Engineer: What stands out at this site is a phenylalanine, set between a tryptophan and a proline in a target loop. The target is a twin-arginine translocation signal domain-containing protein from Halorarius, possibly just one domain, and the binder is a 94-residue minibinder.

Target: MRRRDLLRAAGAVGATALAGCTFGQSGLVDTRIDLDFEPRRQRRPRPIVVSWDDDAGAVFVQGFMYYGSSSCNRIGVTEVRYDAEADTLYTTLNSVEKGWFPNLGCTADMAASHYQVRFRFADSLPETVVVREDGSGANDERTVVRSEQERLCTTDHPEGSEAAAKAHWTCPEKYLRASVSVDSEE

Starting binder: PSPAEKFVDAYESQNKRSREMFKKYGFSEKSLEEKFDKKVPLMAEFIRENFDEIMAAGNSKAKHRALDRRFKREKMGRSDEAFDAKKALVDLTN

The two are predicted to dock like this:
């Protein structure tokens, strides 16, 4: 009886309005990777950067990694998992094979590129994102909590402080005043 | 050696070279094991078992994707749940 009442109430309110999927279902409706992506600002070491865009209904993940043979490999998303209890999106970027199966005649190079992944959601965006770059150097994993990042990136920090350095290093480019000043001479 | 064995030999040689290159650029031993040490012997089996179908796929992207999915299911032990979740996310365009 209570379960049936909950289902009818959810249906009457619109199940998507309850945000998040209780039984492993998620509001994620589209994943797209852009391998022609070029960040406006170069950062070293190259961080994994996560940004939320409510107008687009999306979370963006950008980074840089080696991916293997330029003729046989590319960067791909190999894991996408939403944990509703933690309101957390888990994703892994990895080297994947491209083109023919099985690949043969691969070039003997080791290519790298920037990437940007768009995770589009039908409802609310996840509060936390855990991104792993598998194979671009051991342990390239980053956990980003939306509220913590927004607080870090929108607060003025004393020059030279650890918080200023962290913001400079990890915040999406839209928060980085120096990065937005584009086209500085080398 | 048969055409299938020649193909397997070429595939294995290529992947031995690729493994050394990935290692040189800092891919972890766990990643190397998954991409090469575990996958390559299983792919060699799959190539021997399905050689004519692999050759007949030609330039068909759909046939190559189907072979890739079948390899992953039959040799790599990938569950339908993991595959279905990724496909369901892609197919939620309605």
């Amino acid at each position: 009886m209570r379960r049936r009442d909950l289902l009818r109430a959810a249906g009457a309110v619109g199940a998507t309005a309850l945000a998040g999927c209780t039984f492993g279902q998620s509001g994620l409706v589209d994943t797209r990777i852009d391998l022609d992506f070029e960040p406006r600002r170069q950062r070293r070491p190259r961080p994994i950067v996560v940004s939320w865009d409510d107008d687009a209904g999306a979370v963006f993940v950008q980074g840089f990694m080696y991916y293997g043979s330029s003729s046989c490999n590319r960067i791909g998303v190999t894991e996408v998992r939403y944990d509703a209890e933690a309101d957390t999106l888990y994703t892994t970027l990895n080297s994947v094979e491209k083109g023919w199966f099985p690949n043969l005649g691969c070039t003997a190079d080791m290519a790298a590129s920037h990437y940007q992944v768009r995770f589009r959601f039908a409802d609310s965006l996840p509060e936390t994102v855990v991104v792993r770059e598998d194979g671009s150097g051991a342990n390239d994993e980053r956990t980003v909590v939306r509220s913590e990042q927004e607080r870090l990136c929108t607060t003025d920090h004393p020059e030279g402080s650890e918080a200023a350095a962290k913001a400079h290093w990890t915040c999406p480019e839209k928060y980085l005043r120096a990065s937005v000043s584009v086209d500085s001479e080398e | 050696p048969s055409p299938a064995e020649k193909f397997v030999d070429a595939y294995e040689s290529q992947n031995k070279r690729s493994r050394e290159m990935f290692k040189k650029y800092g891919f972890s031993e766990k990643s190397l094991e998954e991409k090469f040490d575990k996958k390559v012997p299983l792919m060699a089996e799959f190539i021997r078992e399905n050689f004519d179908e692999i050759m007949a796929a030609g330039n068909s992207k759909a046939k190559h994707r189907a072979l890739d999915r079948r390899f992953k299911r039959e040799k790599m032990g990938r569950s339908d749940e993991a595959f279905d979740a990724k496909k369901a996310l892609v197919d939620l365009t309605n």

How do they fit together?

Analyst: All structures and outcomes here are computed from modelled interfaces, not measured. That phenylalanine is the target's Phe101, and the binder's second and third helices gather around it. The first helix follows the same target loop from Pro102 to Cys106, then reaches Met110. The starting design is our initial reference.

Engineer: What would you expect G26S+F46W+N59F to do to binding?

Analyst: Probably weaken it greatly. No reliable pose emerges. In the reference, the binder's Phe46 rests against target Phe101, while its loop residues Gly26 and Asn59 only graze the target. All three grow, so crowding is plausible, but no single edit can be blamed.

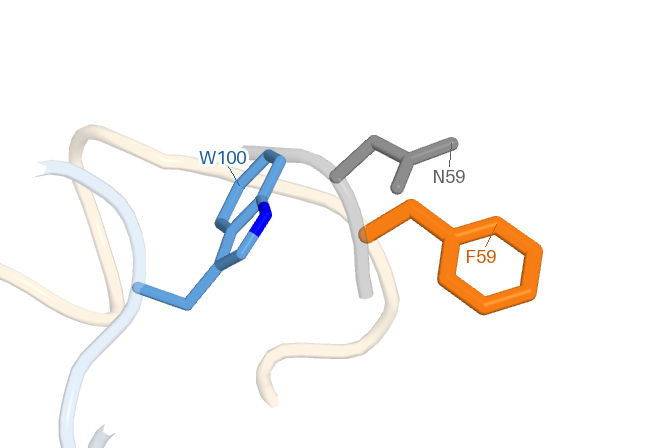
N59F near target Trp100, overlaid on the earlier pose, with the old side chain gray, the new one orange and target residues blue. The close-ups each come from a single predicted structure, whose polar contacts are dashed; a bond that most other predictions lack is treated as absent in the text.

Engineer: Does Q14L disrupt association with the target?

Analyst: Yes, severely, in the prediction. Gln14, in the binder's first helix, hydrogen-bonds to the backbone of target Asn103, Gly105 and Cys106. Leucine still touches Leu104 and Cys106, but its side chain cannot form those bonds. The pose shifts and binder His64 leaves target Phe101, suggesting that the amide holds the loop in register.

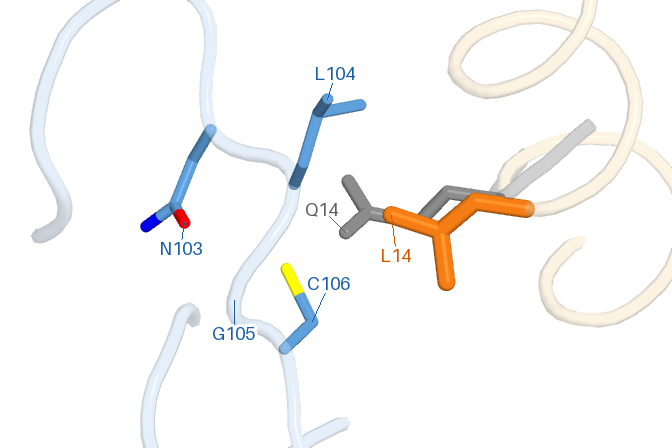
Q14L beside target Asn103, Leu104, Gly105 and Cys106.

Engineer: Is Q14F an improvement over the reference?

Analyst: No, it's a large predicted step backward, with no dependable pose. Phenylalanine also lacks the amide, and its ring probably fits poorly against a backbone that needs polar partners.

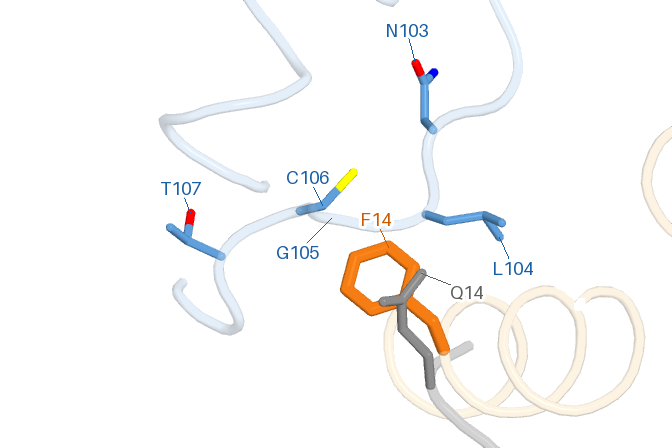
Q14F beside the target loop from Asn103 to Thr107.

Engineer: What should Q14F+Y25R+L92R do to binding strength?

Analyst: Probably reduce it sharply. The binder's placement is again uncertain. Its Tyr25 normally lies against target Tyr66 and Met110, while its Leu92 has no stable contact. Q14F is damaging enough alone, so this says little about either arginine.

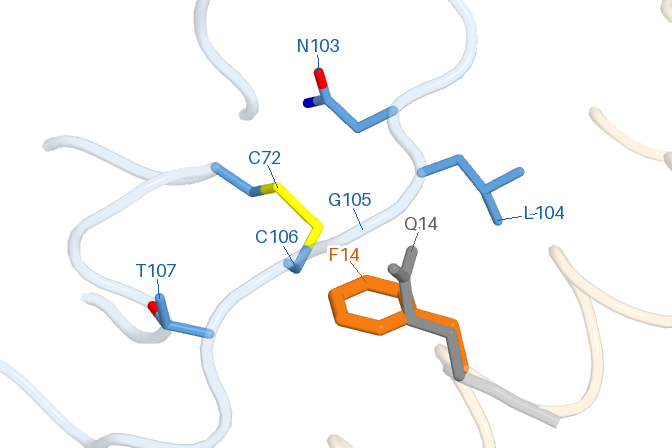
Q14F overlaid on the earlier pose, near target Cys72 and Asn103 through Thr107.

Engineer: Does Q14F+M21E+K35L disrupt association?

Analyst: Yes, heavy disruption is predicted, and no convincing complex forms. Glutamate puts a charge where binder Met21 meets target Met110. Leucine removes the hydrogen bonds from binder Lys35 to target Asn94 and the Ser95 backbone. Both look unfavorable, but Q14F masks their effects.

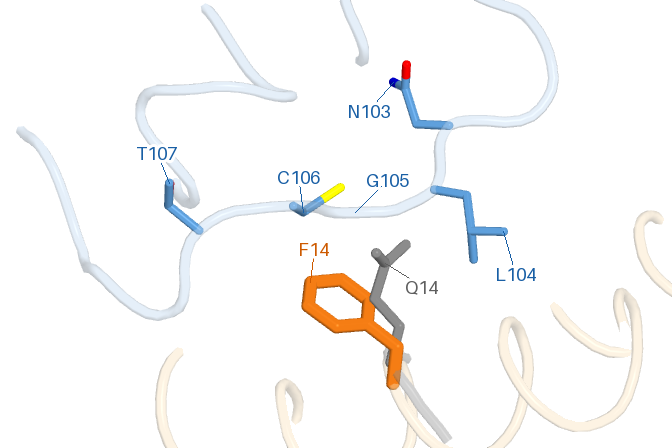
Q14F overlaid on the earlier pose, near target Asn103 through Thr107.

Engineer: Does Y11D+S31D+V90L improve on the reference?

Analyst: No, it's predicted to be far worse, without a trustworthy pose. The binder's Tyr11 covers target Pro102, a nonpolar contact that aspartate would replace poorly. Its Ser31 brushes target Asp134, where another acid might be repelled, and its Val90 has no lasting contact. Either new charge could be responsible.

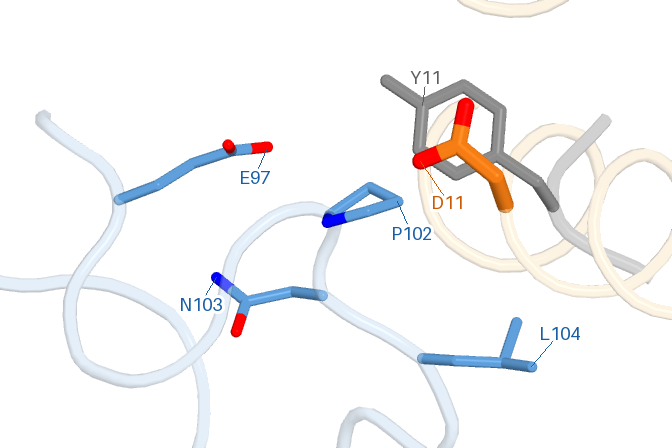
Y11D overlaid on the earlier pose, near target Glu97, Pro102, Asn103 and Leu104.

Engineer: What do you expect from M21L+D68S?

Analyst: Probably much weaker binding, with the pose unresolved. Binder Met21 contacts target Met110, and Asp68, in the third helix, contacts target Phe101. Branched leucine and shorter serine may fit less snugly, though the contacts don't explain so large a loss.

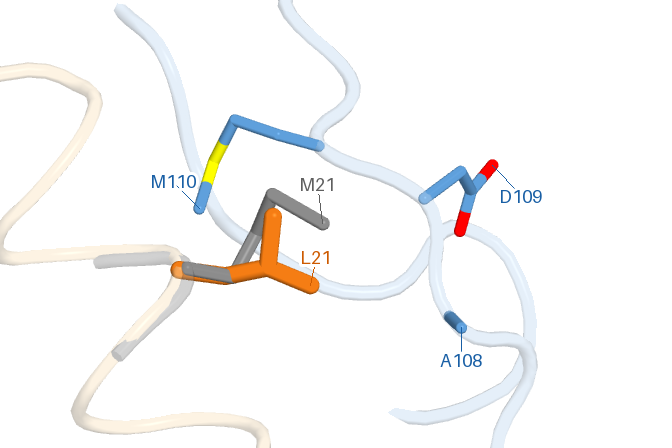
M21L overlaid on the earlier pose, near target Ala108, Asp109 and Met110.

Engineer: Does F22L+L89H disrupt association?

Analyst: Yes, the predicted disruption is large. In the binder's first helix, Leu22 keeps target Met110 but loses the Gly68 contact that phenylalanine makes. In the fourth, position 89 gives up target Leu28 and merely skims Thr31. The pose moves, and binder Phe27 leaves target Tyr66 and Met110. New hydrogen bonds elsewhere apparently don't make up for the lost packing.

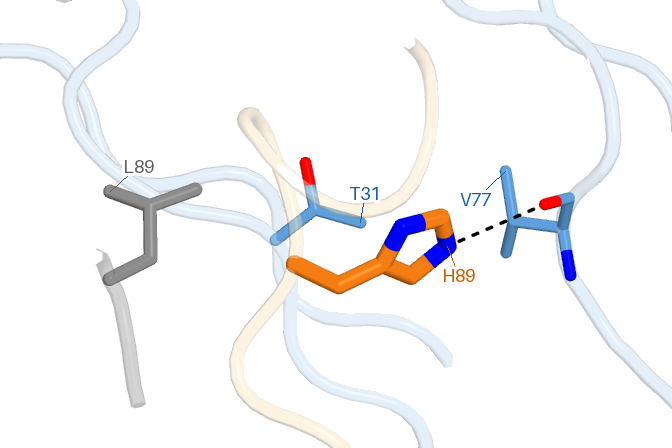
L89H near target Thr31 and Val77, with the old binder overlaid on the new pose.

Engineer: Is F22V an improvement?

Analyst: No, it's a big step backward in the prediction, and no pose is reliable. Valine is hydrophobic but probably too short to span target Gly68 and Met110. That fits the lost reach of leucine here and suggests the ring's size matters.

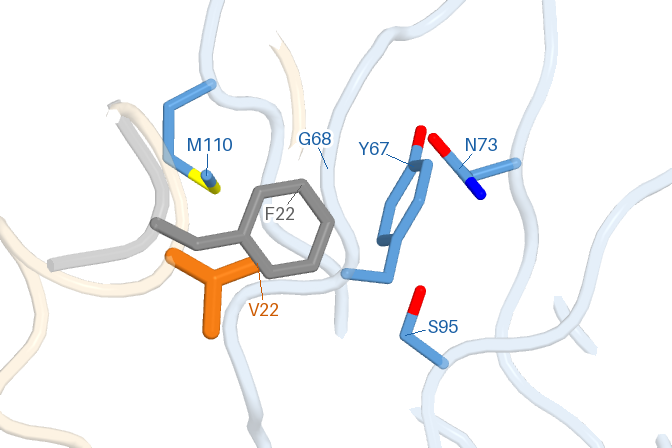
F22V overlaid on the earlier pose, near target Tyr67, Gly68 and Met110.

Engineer: What would K86Y+L89M do to binding?

Analyst: Probably strengthen it, and this becomes the reference. In the binder's fourth helix, Tyr86 meets target Thr78, where lysine has no steady partner. Position 89 moves from target Leu28 to Val77, Thr78 and Val80. As the pose shifts, binder Val90 forms a backbone hydrogen bond with target Arg74, and binder Asp91 forms a salt bridge with it. The pair seems to seat this helix on the target's strands.

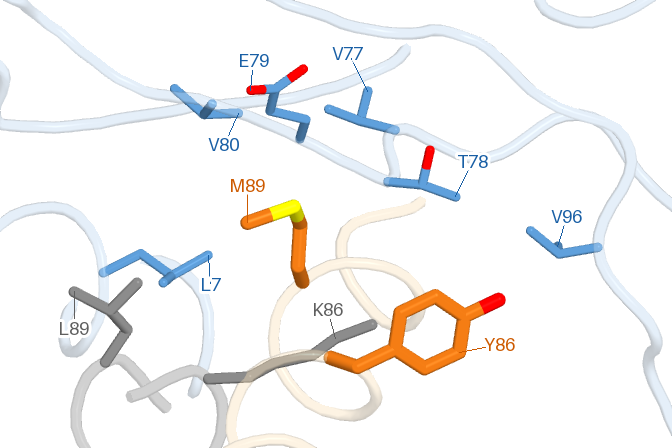
K86Y and L89M near target Val77 through Val80, with the old binder overlaid on the new pose.

Engineer: Does N59K disrupt association?

Analyst: No, association is predicted to be promoted, so the edit joins the reference. Asparagine in this binder loop hardly reaches target Trp100, whereas lysine lies against it. A long side chain ending in a positive charge suits an indole ring, which may explain the gain.

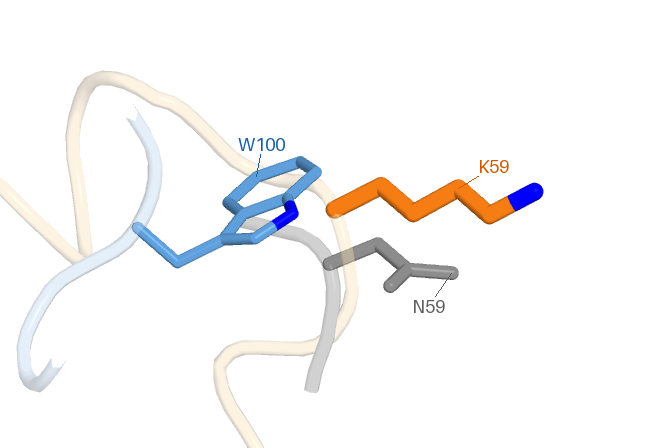
N59K beside target Trp100.

Engineer: Is M89L an improvement over this reference?

Analyst: No, it's predicted to be on par, so methionine stays. Leucine keeps target Val77, Thr78 and Val80 and adds Glu79. Either hydrophobic side chain seems to serve, which points to binder Tyr86 as the likelier source of the earlier gain.

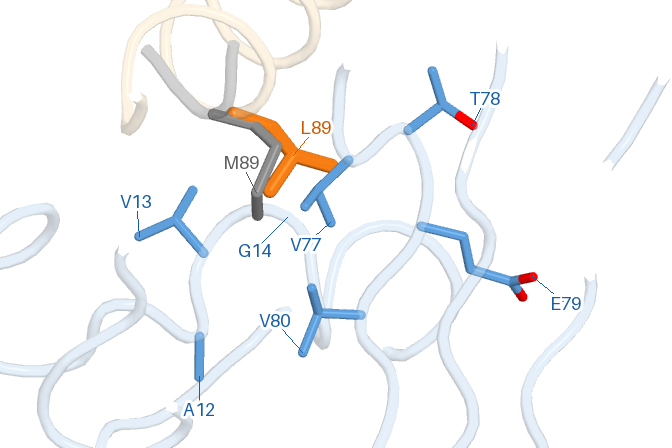
M89L beside target Val77, Thr78, Glu79 and Val80.

Engineer: What would you expect of F27R+F46D?

Analyst: Probably far weaker binding. The complex has no well-defined pose. The binder's loop residue Phe27 nestles among target Tyr66, Tyr67, Ser95, Met110 and Gly135, while its Phe46 meets target Phe101. Both edits put charges into largely nonpolar contacts, a likely cost that can't be divided between them.

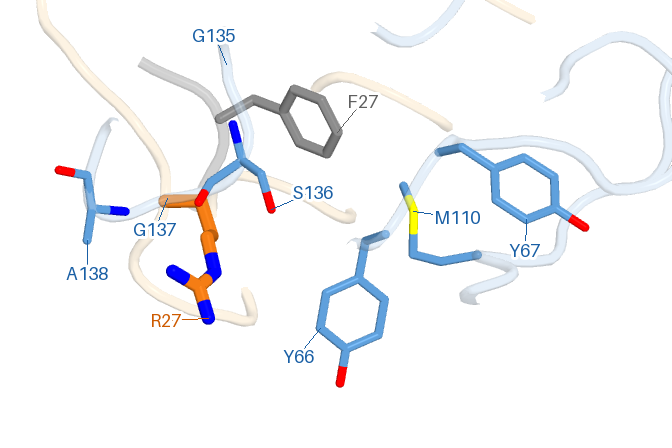
F27R overlaid on the earlier pose, near target Tyr66, Tyr67, Met110 and Gly135.

Engineer: Does R78M+M89L+L92R disrupt association?

Analyst: No, the prediction is that it promotes association, and all three edits enter the reference. In the binder's tail, Leu92 only brushes the target, but Arg92 forms a salt bridge with target Asp30 and pairs backbone to backbone with Ile33. It also lies against target Arg32 despite their like charges, and binder Thr93 gains a backbone hydrogen bond to that residue.

Binder Leu89 adds target Thr31 and Glu79, while binder position 78 has no stable contact before or after. Since M89L alone is neutral, L92R is the likeliest contributor, though it isn't isolated.

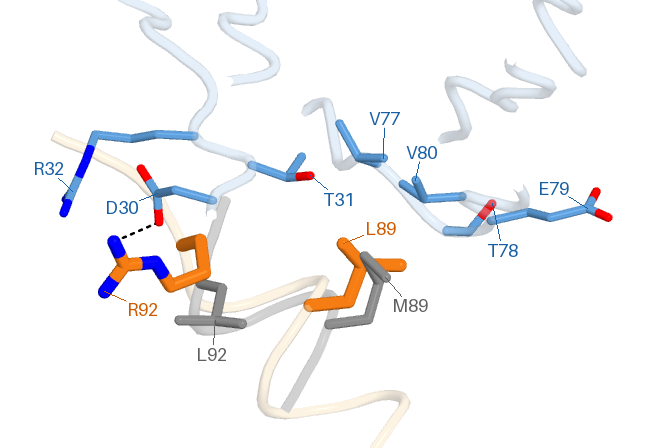
M89L and L92R beside target Asp30 through Arg32 and Val77 through Val80.

Engineer: Is M43I+F46W+V90E an improvement?

Analyst: No, it's a predicted step backward. In the binder's second helix, Ile43 keeps target Phe101 but loses Pro102, and Trp46 scarcely reaches Phe101. Binder His64 and Leu67 also stop packing against that ring, and Lys39 loses its salt bridge to target Glu97. Binder Glu90 touches target Arg74 but gives up valine's backbone bond there and its contacts with Thr78 and Val96. Both regions seem to loosen, despite new contacts from binder Thr93.

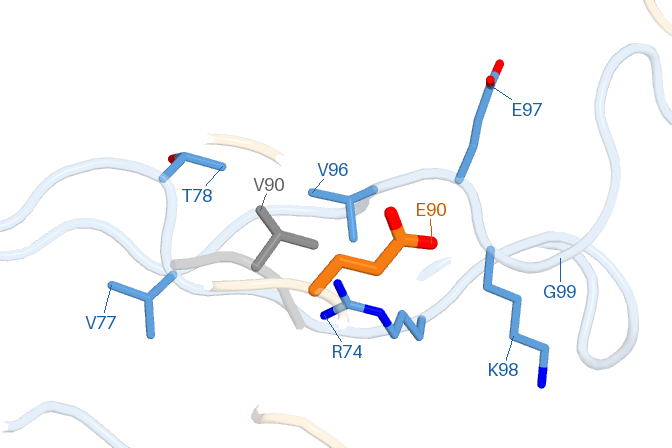
V90E near target Arg74, Thr78 and Val96.

Engineer: What should Q14M+M43W do to binding?

Analyst: Probably weaken it. Binder Met14 touches target Asn103, Leu104 and Cys106 without glutamine's hydrogen bonds, consistent with the other replacements here. Binder Trp43 keeps target Phe101 but loses Pro102, while binder Phe46, His64 and Leu67 lose their packing on Phe101. The bulky indole may prop the pocket open, although the two effects can't be separated.

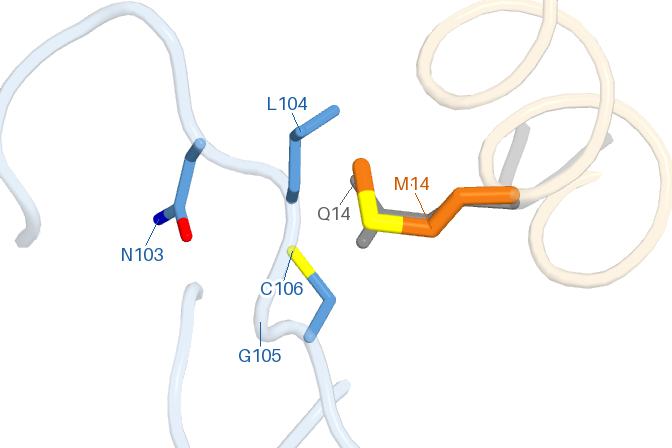
Q14M beside target Asn103 through Cys106.

Engineer: Does N94Y in the binder disrupt association?

Analyst: No, predicted association is essentially unaffected, and the reference stays. Tyrosine at the binder's tip preserves backbone pairing with target Ile33. It trades a hydrogen bond to Asp34 for one to Arg118 and touches more of the target, apparently an even exchange.

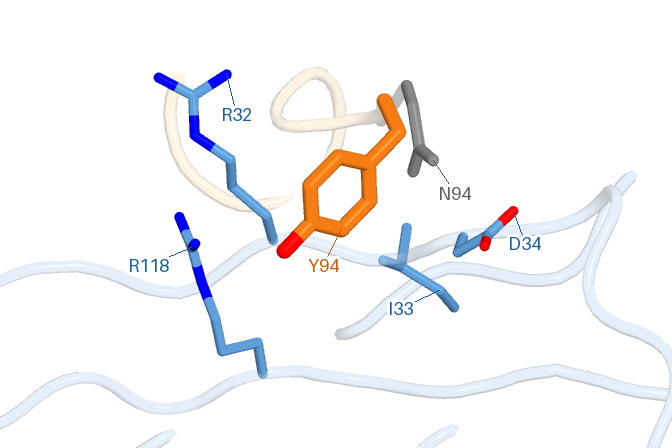
N94Y beside target Arg32, Ile33, Asp34 and Arg118.

Engineer: Which design is best overall?

Analyst: The one carrying N59K+R78M+K86Y+L92R, with position 89 back at its original leucine. It is predicted to bind far better than the start, with a confidently modelled interface.

Final binder: PSPAEKFVDAYESQNKRSREMFKKYGFSEKSLEEKFDKKVPLMAEFIRENFDEIMAAGKSKAKHRALDRRFKREKMGMSDEAFDAYKALVDRTN

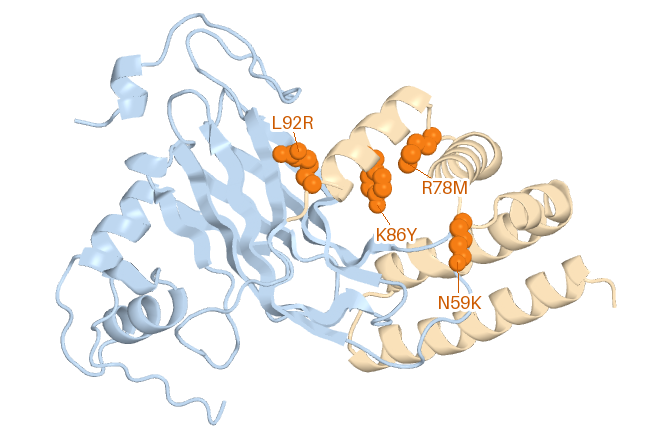
The final complex, with the target pale blue, the binder pale orange and side chains that differ from the start as orange spheres.

Engineer: So what does this target want from a binder?

Analyst: The predictions favor a close, mostly hydrophobic pocket for target Phe101 and Pro102, including binder Tyr11, Met43, Phe46 and Leu67. They favor glutamine at binder position 14 to hydrogen-bond with the loop's backbone, and aromatics at 22, 25 and 27 around target Met110, with the clearest evidence for Phe22.

At the edges, they favor binder Lys59 against target Trp100, and Tyr86 with leucine or methionine at 89 on the strand around target Thr78. Binder Asp91 and Arg92 supply opposite charges for target Arg74 and Asp30, while the tail's backbone pairs with target Ile33.

They argue against nonpolar replacements at binder position 14 and a smaller side chain at 22. More tentatively, because those edits come in combinations, they discourage putting charges into the nonpolar contacts or tryptophan into the pocket around target Phe101.